Researcher: The target is a type II toxin-antitoxin system RelE/ParE family toxin from Duganella.

Target sequence: MFTVVIRPRAAADFEASYDYYARVASPSVAESFSNDFQSVCDLIASLPEIGSRRFAHLFPGKNLRSWSLHRFPVRVVYLVGRKQVEIVAVEHERREPLSASGEQENSRSGAPLRCRAMYAVGNV

Starting minibinder: QEYYPPGYLLRFKHDGYIIMVKAVKEVKVKGAAYGLQATYELEDKTYEVTAYFDKNNKVLKVTQKEL

This is the structural model for those sequences.
């Protein structure tokens, strides 16, 4: 079973998308987005090489893969390591109406990742 | 005889990263009903995370140390 390591930028991407869906649709839709994302994390942790290599040619020498969420137009981009997958981006696919908002990264940043898993204090 | 209960998930933050580990080991711990413990790597270093739970399966605290 592979460890999933989410880069700070990708965590911020996830939180921005979560906040977007909560604001423009509902908290229930945002929760569905979070659950879909968690399912992708579980899948690539179990089957790291299942993801598409469509973008790998843009980054030679890296085992870069991608996998799209089931119910949302969002792609998870990750690197396959020896014992871990490293999520480097969480991006909207070629559609922009969901991400075109004038989001201010300086205010409500840090909206929590809503999951029932345990929490760690990693920044102390 | 030891074995690893499948299906446990620890999700926590470390230096702005979010780490998700599934292959956890249950341990006896002081001041809690039980603990879940795992090892992980970040930036070429190995760490041990321990999460502490009450009898209602609520997390009380999480600690980590570099190995």
């Amino acid at each position: 079973m592979f460890t999933v390591v989410i880069r700070p930028r990708a965590a911020a991407d996830f939180e921005a998308s979560y906040d977007y869906y909560a604001r423009v649709a509902s908290p229930s839709v945002a929760e569905s987005f979070s659950n879909d994302f968690q399912s992708v994390c579980d899948l690539i942790a179990s089957l790291p090489e299942i993801g598409s290599r469509r973008f790998a040619h843009l980054f030679p020498g890296k085992n870069l893969r991608s996998w799209s969420l089931h119910r949302f137009p969002v792609r998870v981009v990750y690197l396959v390591g020896r014992k871990q997958v490293e999520i480097v981006a969480v991006e909207h696919e070629r559609r922009e109406p969901l991400s075109a908002s004038g989001e201010q990264e300086n205010s409500r940043s840090g909206a929590p990742l809503r999951c029932r898993a345990m929490y760690a204090v990693g920044n102390v | 005889q030891e074995y690893y209960p499948p299906g446990y998930l620890l999700r926590f933050k470390h230096d702005g990263y979010i780490i998700m580990v599934k292959a956890v080991k249950e341990v006896k711990v002081k001041g809690a009903a039980y603990g879940l413990q795992a090892t992980y790597e970040l930036e070429d270093k190995t760490y041990e995370v321990t999460a502490y739970f009450d009898k209602n399966n609520k997390v009380l605290k999480v600690t980590q140390k570099e190995l």

Modeller: Every structure and outcome here is a computed prediction, not a measurement.

Researcher: Binder R11, in strand 1, hydrogen-bonds to target Q38, touches C115 and pairs backbones with M118. Would R11H make the binder better?

Modeller: Probably not; predicted binding looks unchanged. The binder repositions, H11 trades those contacts for target Y119, and binder L9 leaves target A117. Arginine's long reach seems dispensable here.

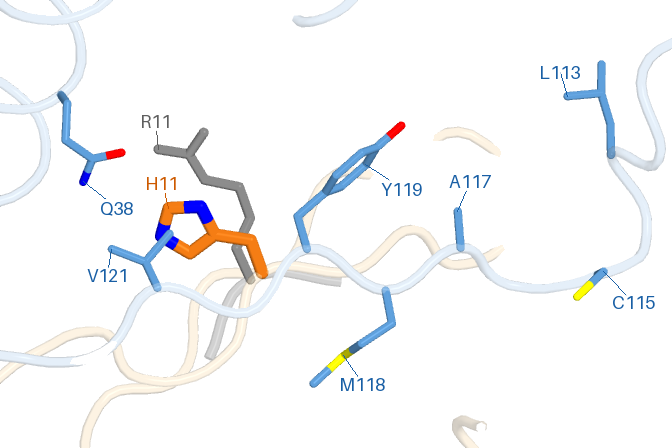
R11H near target Q38, M118 and Y119, with the old side chain gray, the new one orange and target residues blue. Only one of the repeated predictions is pictured each time, with dashes for its possible hydrogen bonds; the description keeps to bonds found in a majority of the models.

Researcher: Binder H14 grazes target G122, while M20, in strand 2, pairs backbones with target V4 and touches V4 and C41. Are H14L and M20I together likely to strengthen binding?

Modeller: No, they probably weaken it. I20 keeps methionine's contacts, but L14 finds no lasting partner. The binder moves, losing its L9 and I19 contacts with target A117 and V5. Either change could be responsible.

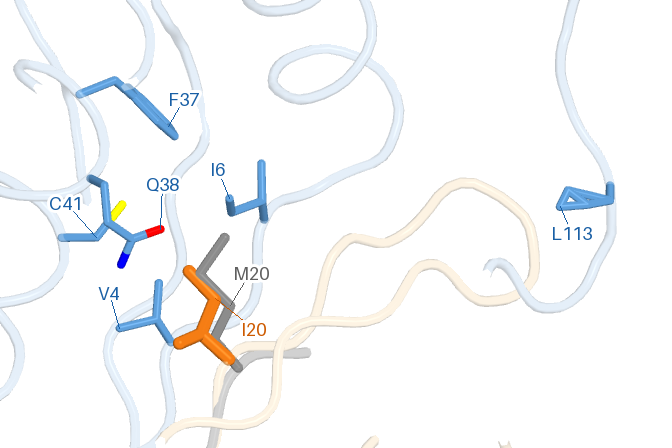
M20I with target V4, I6 and C41.

Researcher: Binder I18, in strand 2, pairs backbones with target I6 and nestles against I6, A11 and L113. Is the I18L variant an improvement?

Modeller: No, it is a predicted step backward. L18 keeps the pairing but loses target A11, and binder M20 loses its packing against target V4. Leucine is equally large but branches farther from the backbone, so shape probably matters in this hydrophobic patch.

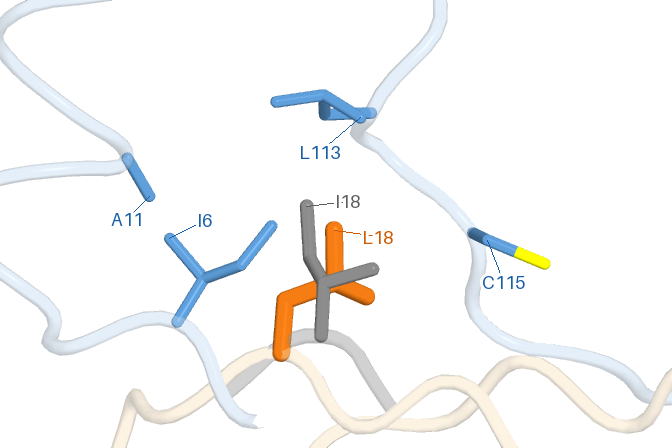
I18L among target I6, A11 and L113.

Researcher: Binder K13, in strand 1, only brushes target E15 and A120 through G122. Following K13M, how does the binder compare with the reference?

Modeller: It is predicted to bind comparably. M13 holds no persistent contact, so the lysine's charge apparently adds little in this pose.

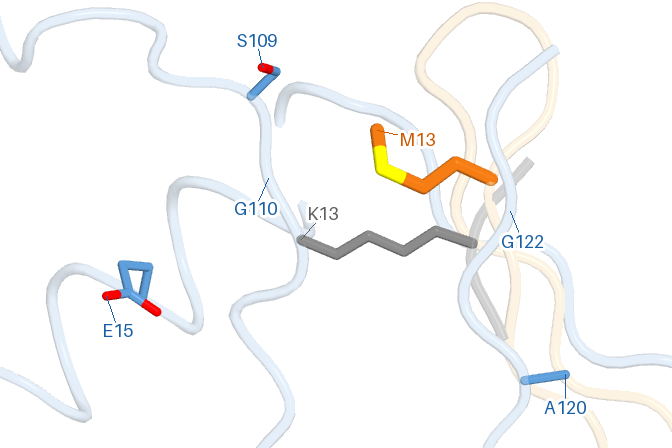
K13M near target E15, A120 and G122.

Researcher: Binder D44 lies in a loop with no regular target contact. Would D44G make the binder better?

Modeller: Probably, yes, and this variant becomes the reference. G44 also stays off the target, while the binder resettles and its L9 leaves target A117. The contacts do not explain the gain, though glycine might ease the loop's turn.

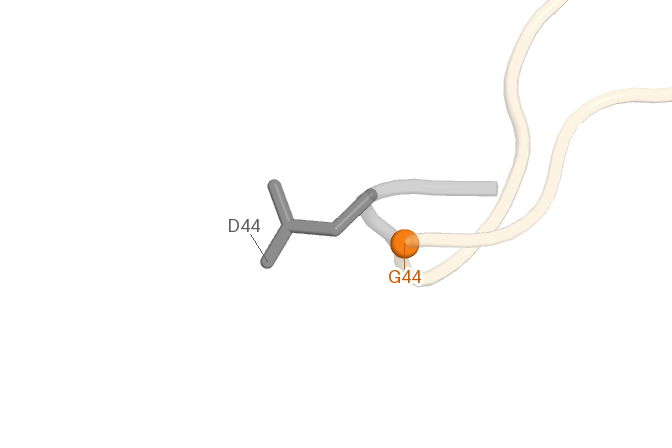
D44G, with no target residue close enough to draw.

Researcher: Binder L10, in strand 1, lightly touches target A120 and V121. Is L10K likely to strengthen binding?

Modeller: No, it probably weakens it. K10 makes no stable contact and the binder shifts. A charged side chain may suit this nonpolar stretch less well than leucine.

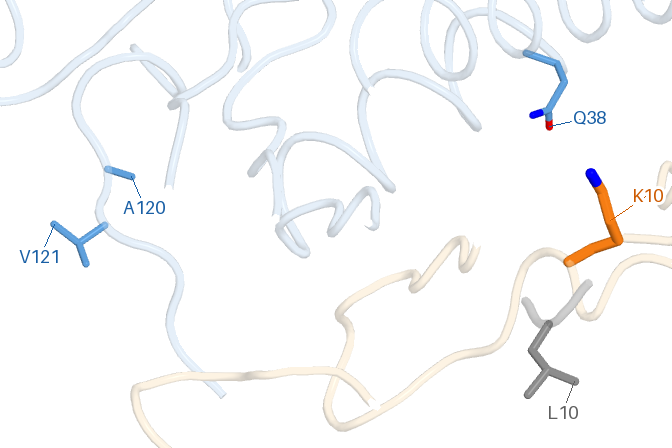
L10K near target Q38, A120 and V121.

Researcher: Binder K22, in strand 2, touches target A45 and forms a salt bridge with D42. Binder L36 has no firm target contact. Does combining K22R and L36A improve on the reference?

Modeller: No, it is predicted to be on par. R22 keeps the bridge, as its charge allows, and touches target M1; A36 stays clear. In an altered pose, binder K13 bridges to target E15, M20 trades target I6 for Q38, and E41 loses a backbone hydrogen bond to target Q84. Gains and losses may cancel.

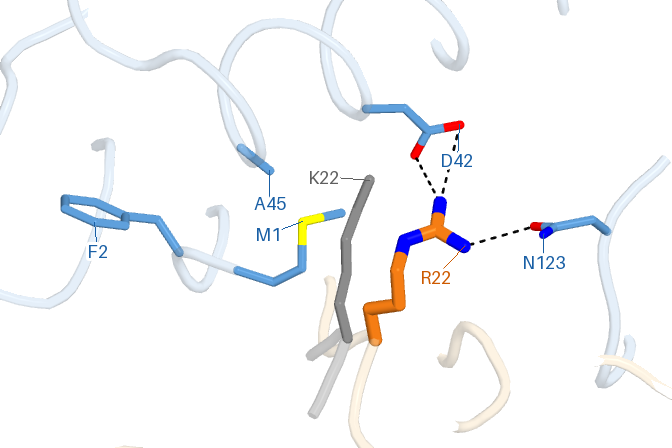
K22R with target M1, D42 and A45.

Researcher: Binder V24, in strand 3, has no consistent target contact. Following V24E, how does the binder compare?

Modeller: It is predicted to bind better and becomes the reference, carrying D44G too. E24 does not engage the target either, and binder K22 and E41 lose their bonds to target D42 and Q84. The contacts leave this gain unexplained.

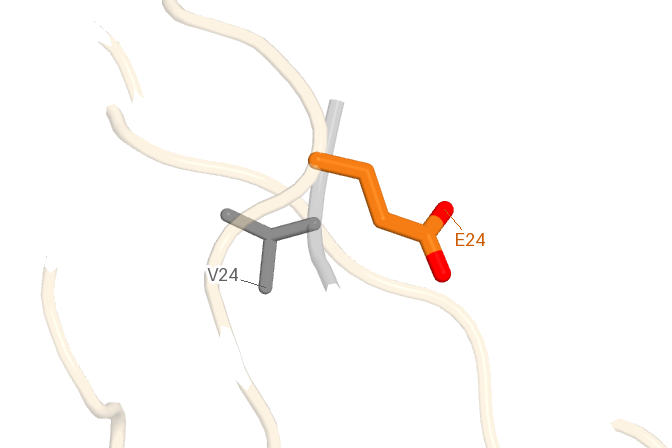
V24E, with no target residue within drawing range.

Researcher: Binder L9, in strand 1, now skims target Q38, D42 and V121, while Q64, in strand 6, has no settled partner. Would L9I with Q64N make the binder better?

Modeller: Probably, yes, so both join the reference. The binder reorients, with I9 against target M1 and N64 against V124. Binder F12 and H14 also meet V124, and K13 pairs backbones with it. Securing the target's C-terminal tail plausibly helps, though neither change can be credited alone.

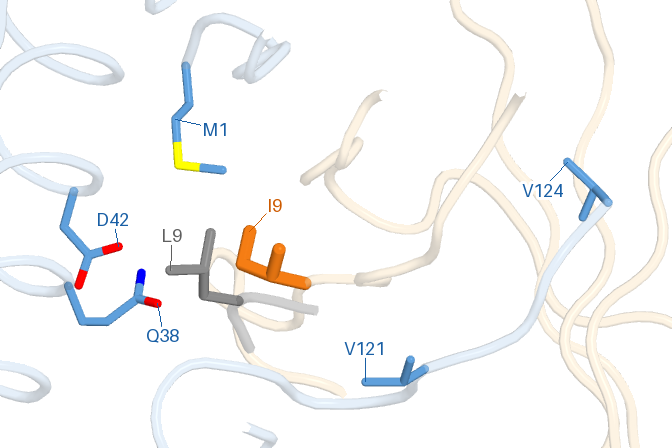
L9I near target M1, Q38, D42 and V124.

Researcher: Binder K13 now makes backbone hydrogen bonds with target G122 and V124. Is K13L likely to strengthen binding?

Modeller: No, it probably weakens it. L13 touches target L113 but loses both bonds, and binder E41 loses its bond to target Q84, which this reference has. K13M was neutral before the tail paired here, so the likely cost is disturbed pairing more than lost charge.

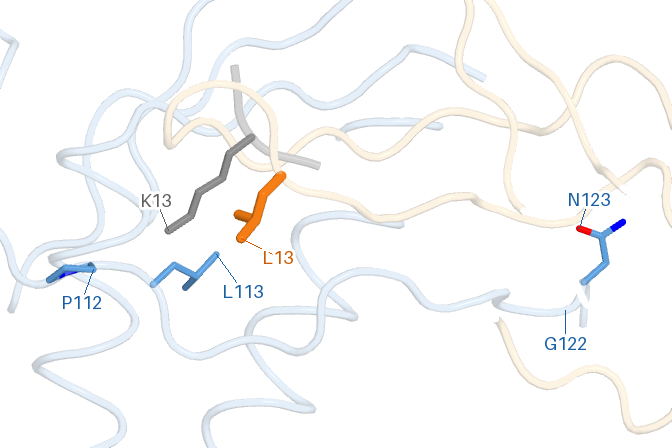
K13L with target L113, G122 and N123.

Researcher: Binder E41, in strand 4, has a backbone hydrogen bond to target Q84. Is the E41H variant an improvement?

Modeller: No, the prediction is a step backward. H41 keeps that bond, so the contacts give no explanation. Losing the negative charge or adding a ring might matter.

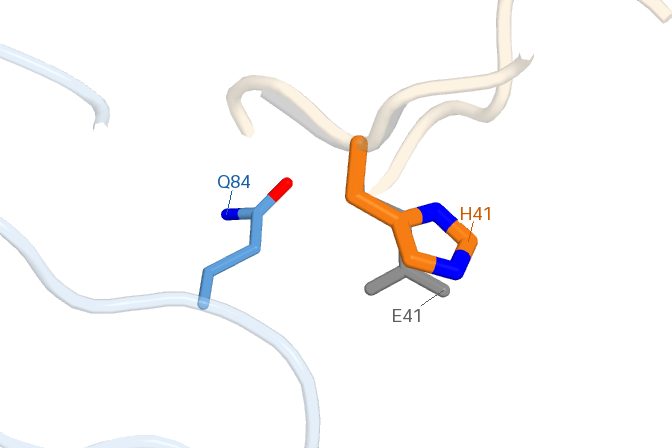
E41H beside target Q84.

Researcher: Binder I18 pairs with target I6 and now lies against I6, A11, L113 and M118. Binder Y40, in strand 4, grazes target T3, Q84 and V124. How does I18V with Y40A compare with the reference?

Modeller: It is predicted to bind far worse, with no reliable placement on the target. Valine may underfill the patch, consistent with the shape sensitivity I18L suggests, while removing the tyrosine ring could unsettle the binder's fold. Their effects cannot be separated.

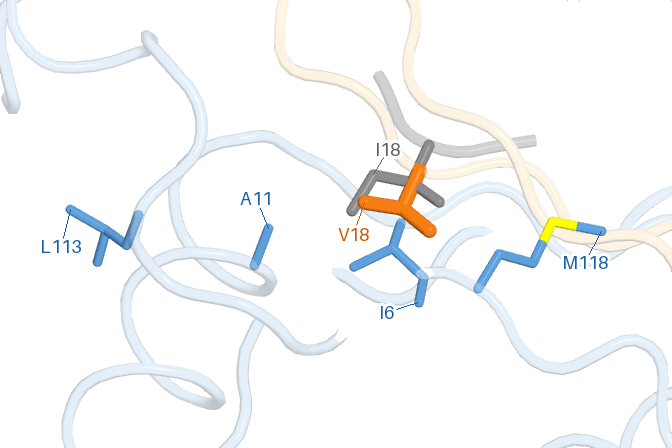
I18V with target I6, A11, L113 and M118.

Researcher: Binder F12, in strand 1, rests against target V124, and loop residue G16 brushes target I6 and P8. Would F12Y with G16D make the binder better?

Modeller: Probably not; it looks much worse, and no trustworthy complex emerges. The added hydroxyl may suit nonpolar surroundings poorly, or aspartate may strain the turn leading into strand 2.

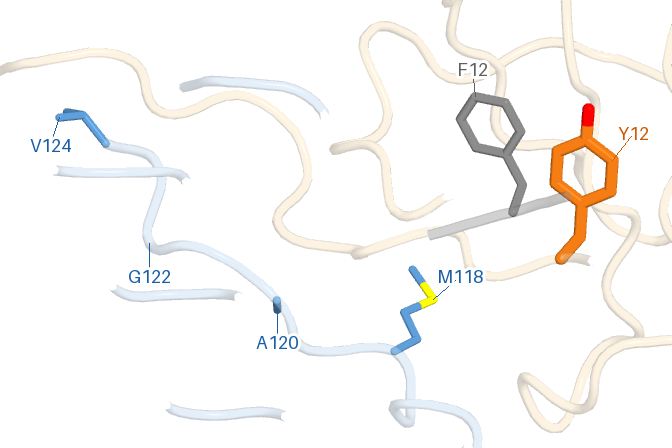
F12Y near target A120, G122 and V124.

Researcher: Binder L10 now has no sustained target contact, and loop residue V59 touches target A120. Are L10S and V59A likely to strengthen binding?

Modeller: No, they probably weaken it greatly. Both new residues touch target V121, but position 59 leaves A120 and binder I9 loses target M1. With L10K also unfavorable, leucine may support the binder's structure, although V59A could account for this drop.

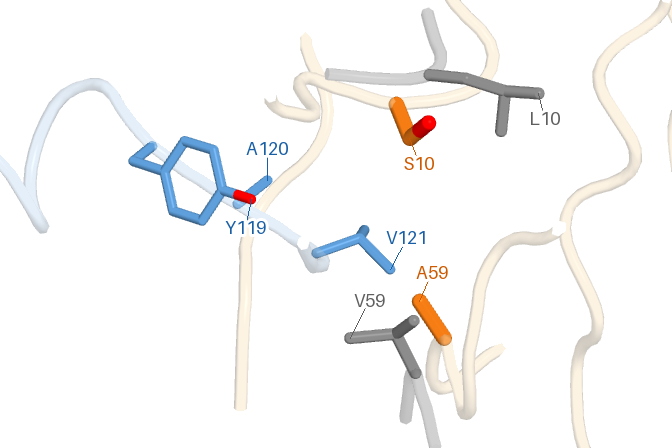
V59A and L10S with target Y119, A120 and V121.

Researcher: Binder R11 now lies along target M118 and Y119 and pairs backbones with A120. Binder M20 pairs with target V4 and touches V4, I6 and C41. Is R11E with M20F an improvement?

Modeller: No, it is a predicted step backward. F20 keeps those contacts, but E11 loses the pairing and only skims target R114, C115 and Y119. Binder I19 also leaves target V5. Glutamate may hold the tail less well than arginine or histidine, or the rigid phenyl ring may nudge strand 2.

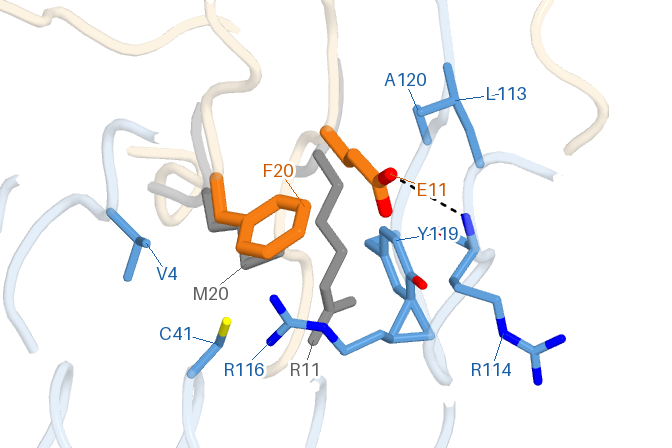
M20F and R11E with target V4, C41, R114, Y119 and A120.

Researcher: Binder Y17, in strand 2, covers target V5, R7 and P8, while F53, in strand 5, no longer holds a target contact. Following Y17K and F53L, how does the binder compare?

Modeller: It is predicted to bind far worse, and its position becomes uncertain. Lysine would replace a broad ring with a positive charge beside target R7, a plausible cause, but F53L might also disturb the binder's fold.

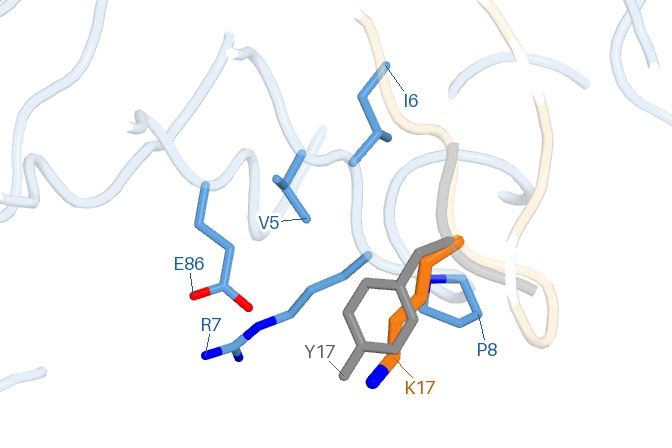
Y17K, laid onto the reference's pose, with target V5, R7 and P8.

Researcher: Which design comes out best?

Modeller: The one carrying L9I, V24E, D44G and Q64N. It has a confidently modelled interface and is predicted to bind far better than the start.

Final sequence: QEYYPPGYILRFKHDGYIIMVKAEKEVKVKGAAYGLQATYELEGKTYEVTAYFDKNNKVLKVTNKEL

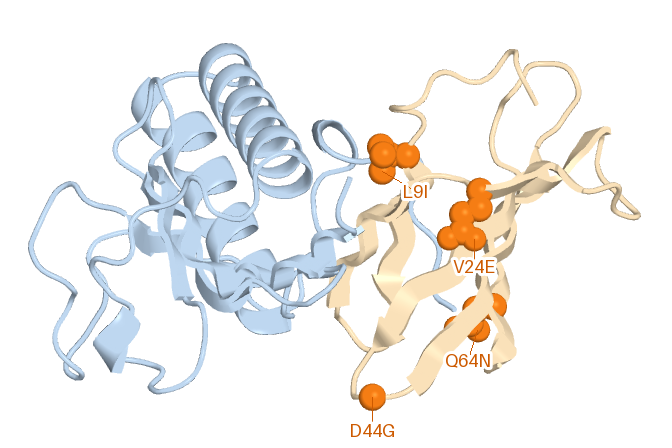
The final complex, with the target pale blue, the binder pale orange and side chains that differ from the start as orange spheres.

Researcher: What does this target want from a binder?

Modeller: The predictions favor backbone pairing along two stretches. Binder strand 2 pairs with target V4 and I6, carrying an aromatic ring at 17, isoleucine at 18, and hydrophobic side chains at 19 and 20, where flexible methionine may fit best. Binder strand 1 pairs with the target's tail through R11 and K13, while F12, H14, V62 and N64 gather around target V124, and binder I9 touches target M1.

Away from the target, they favor glycine at binder position 44 and glutamate at 24. They disfavor leucine at 18, lysine at 10, histidine at 41, and leucine at 13 once the tail is paired. Keeping binder F12, G16, Y17, Y40, F53 and V59 also looks prudent, though that evidence comes only from paired changes.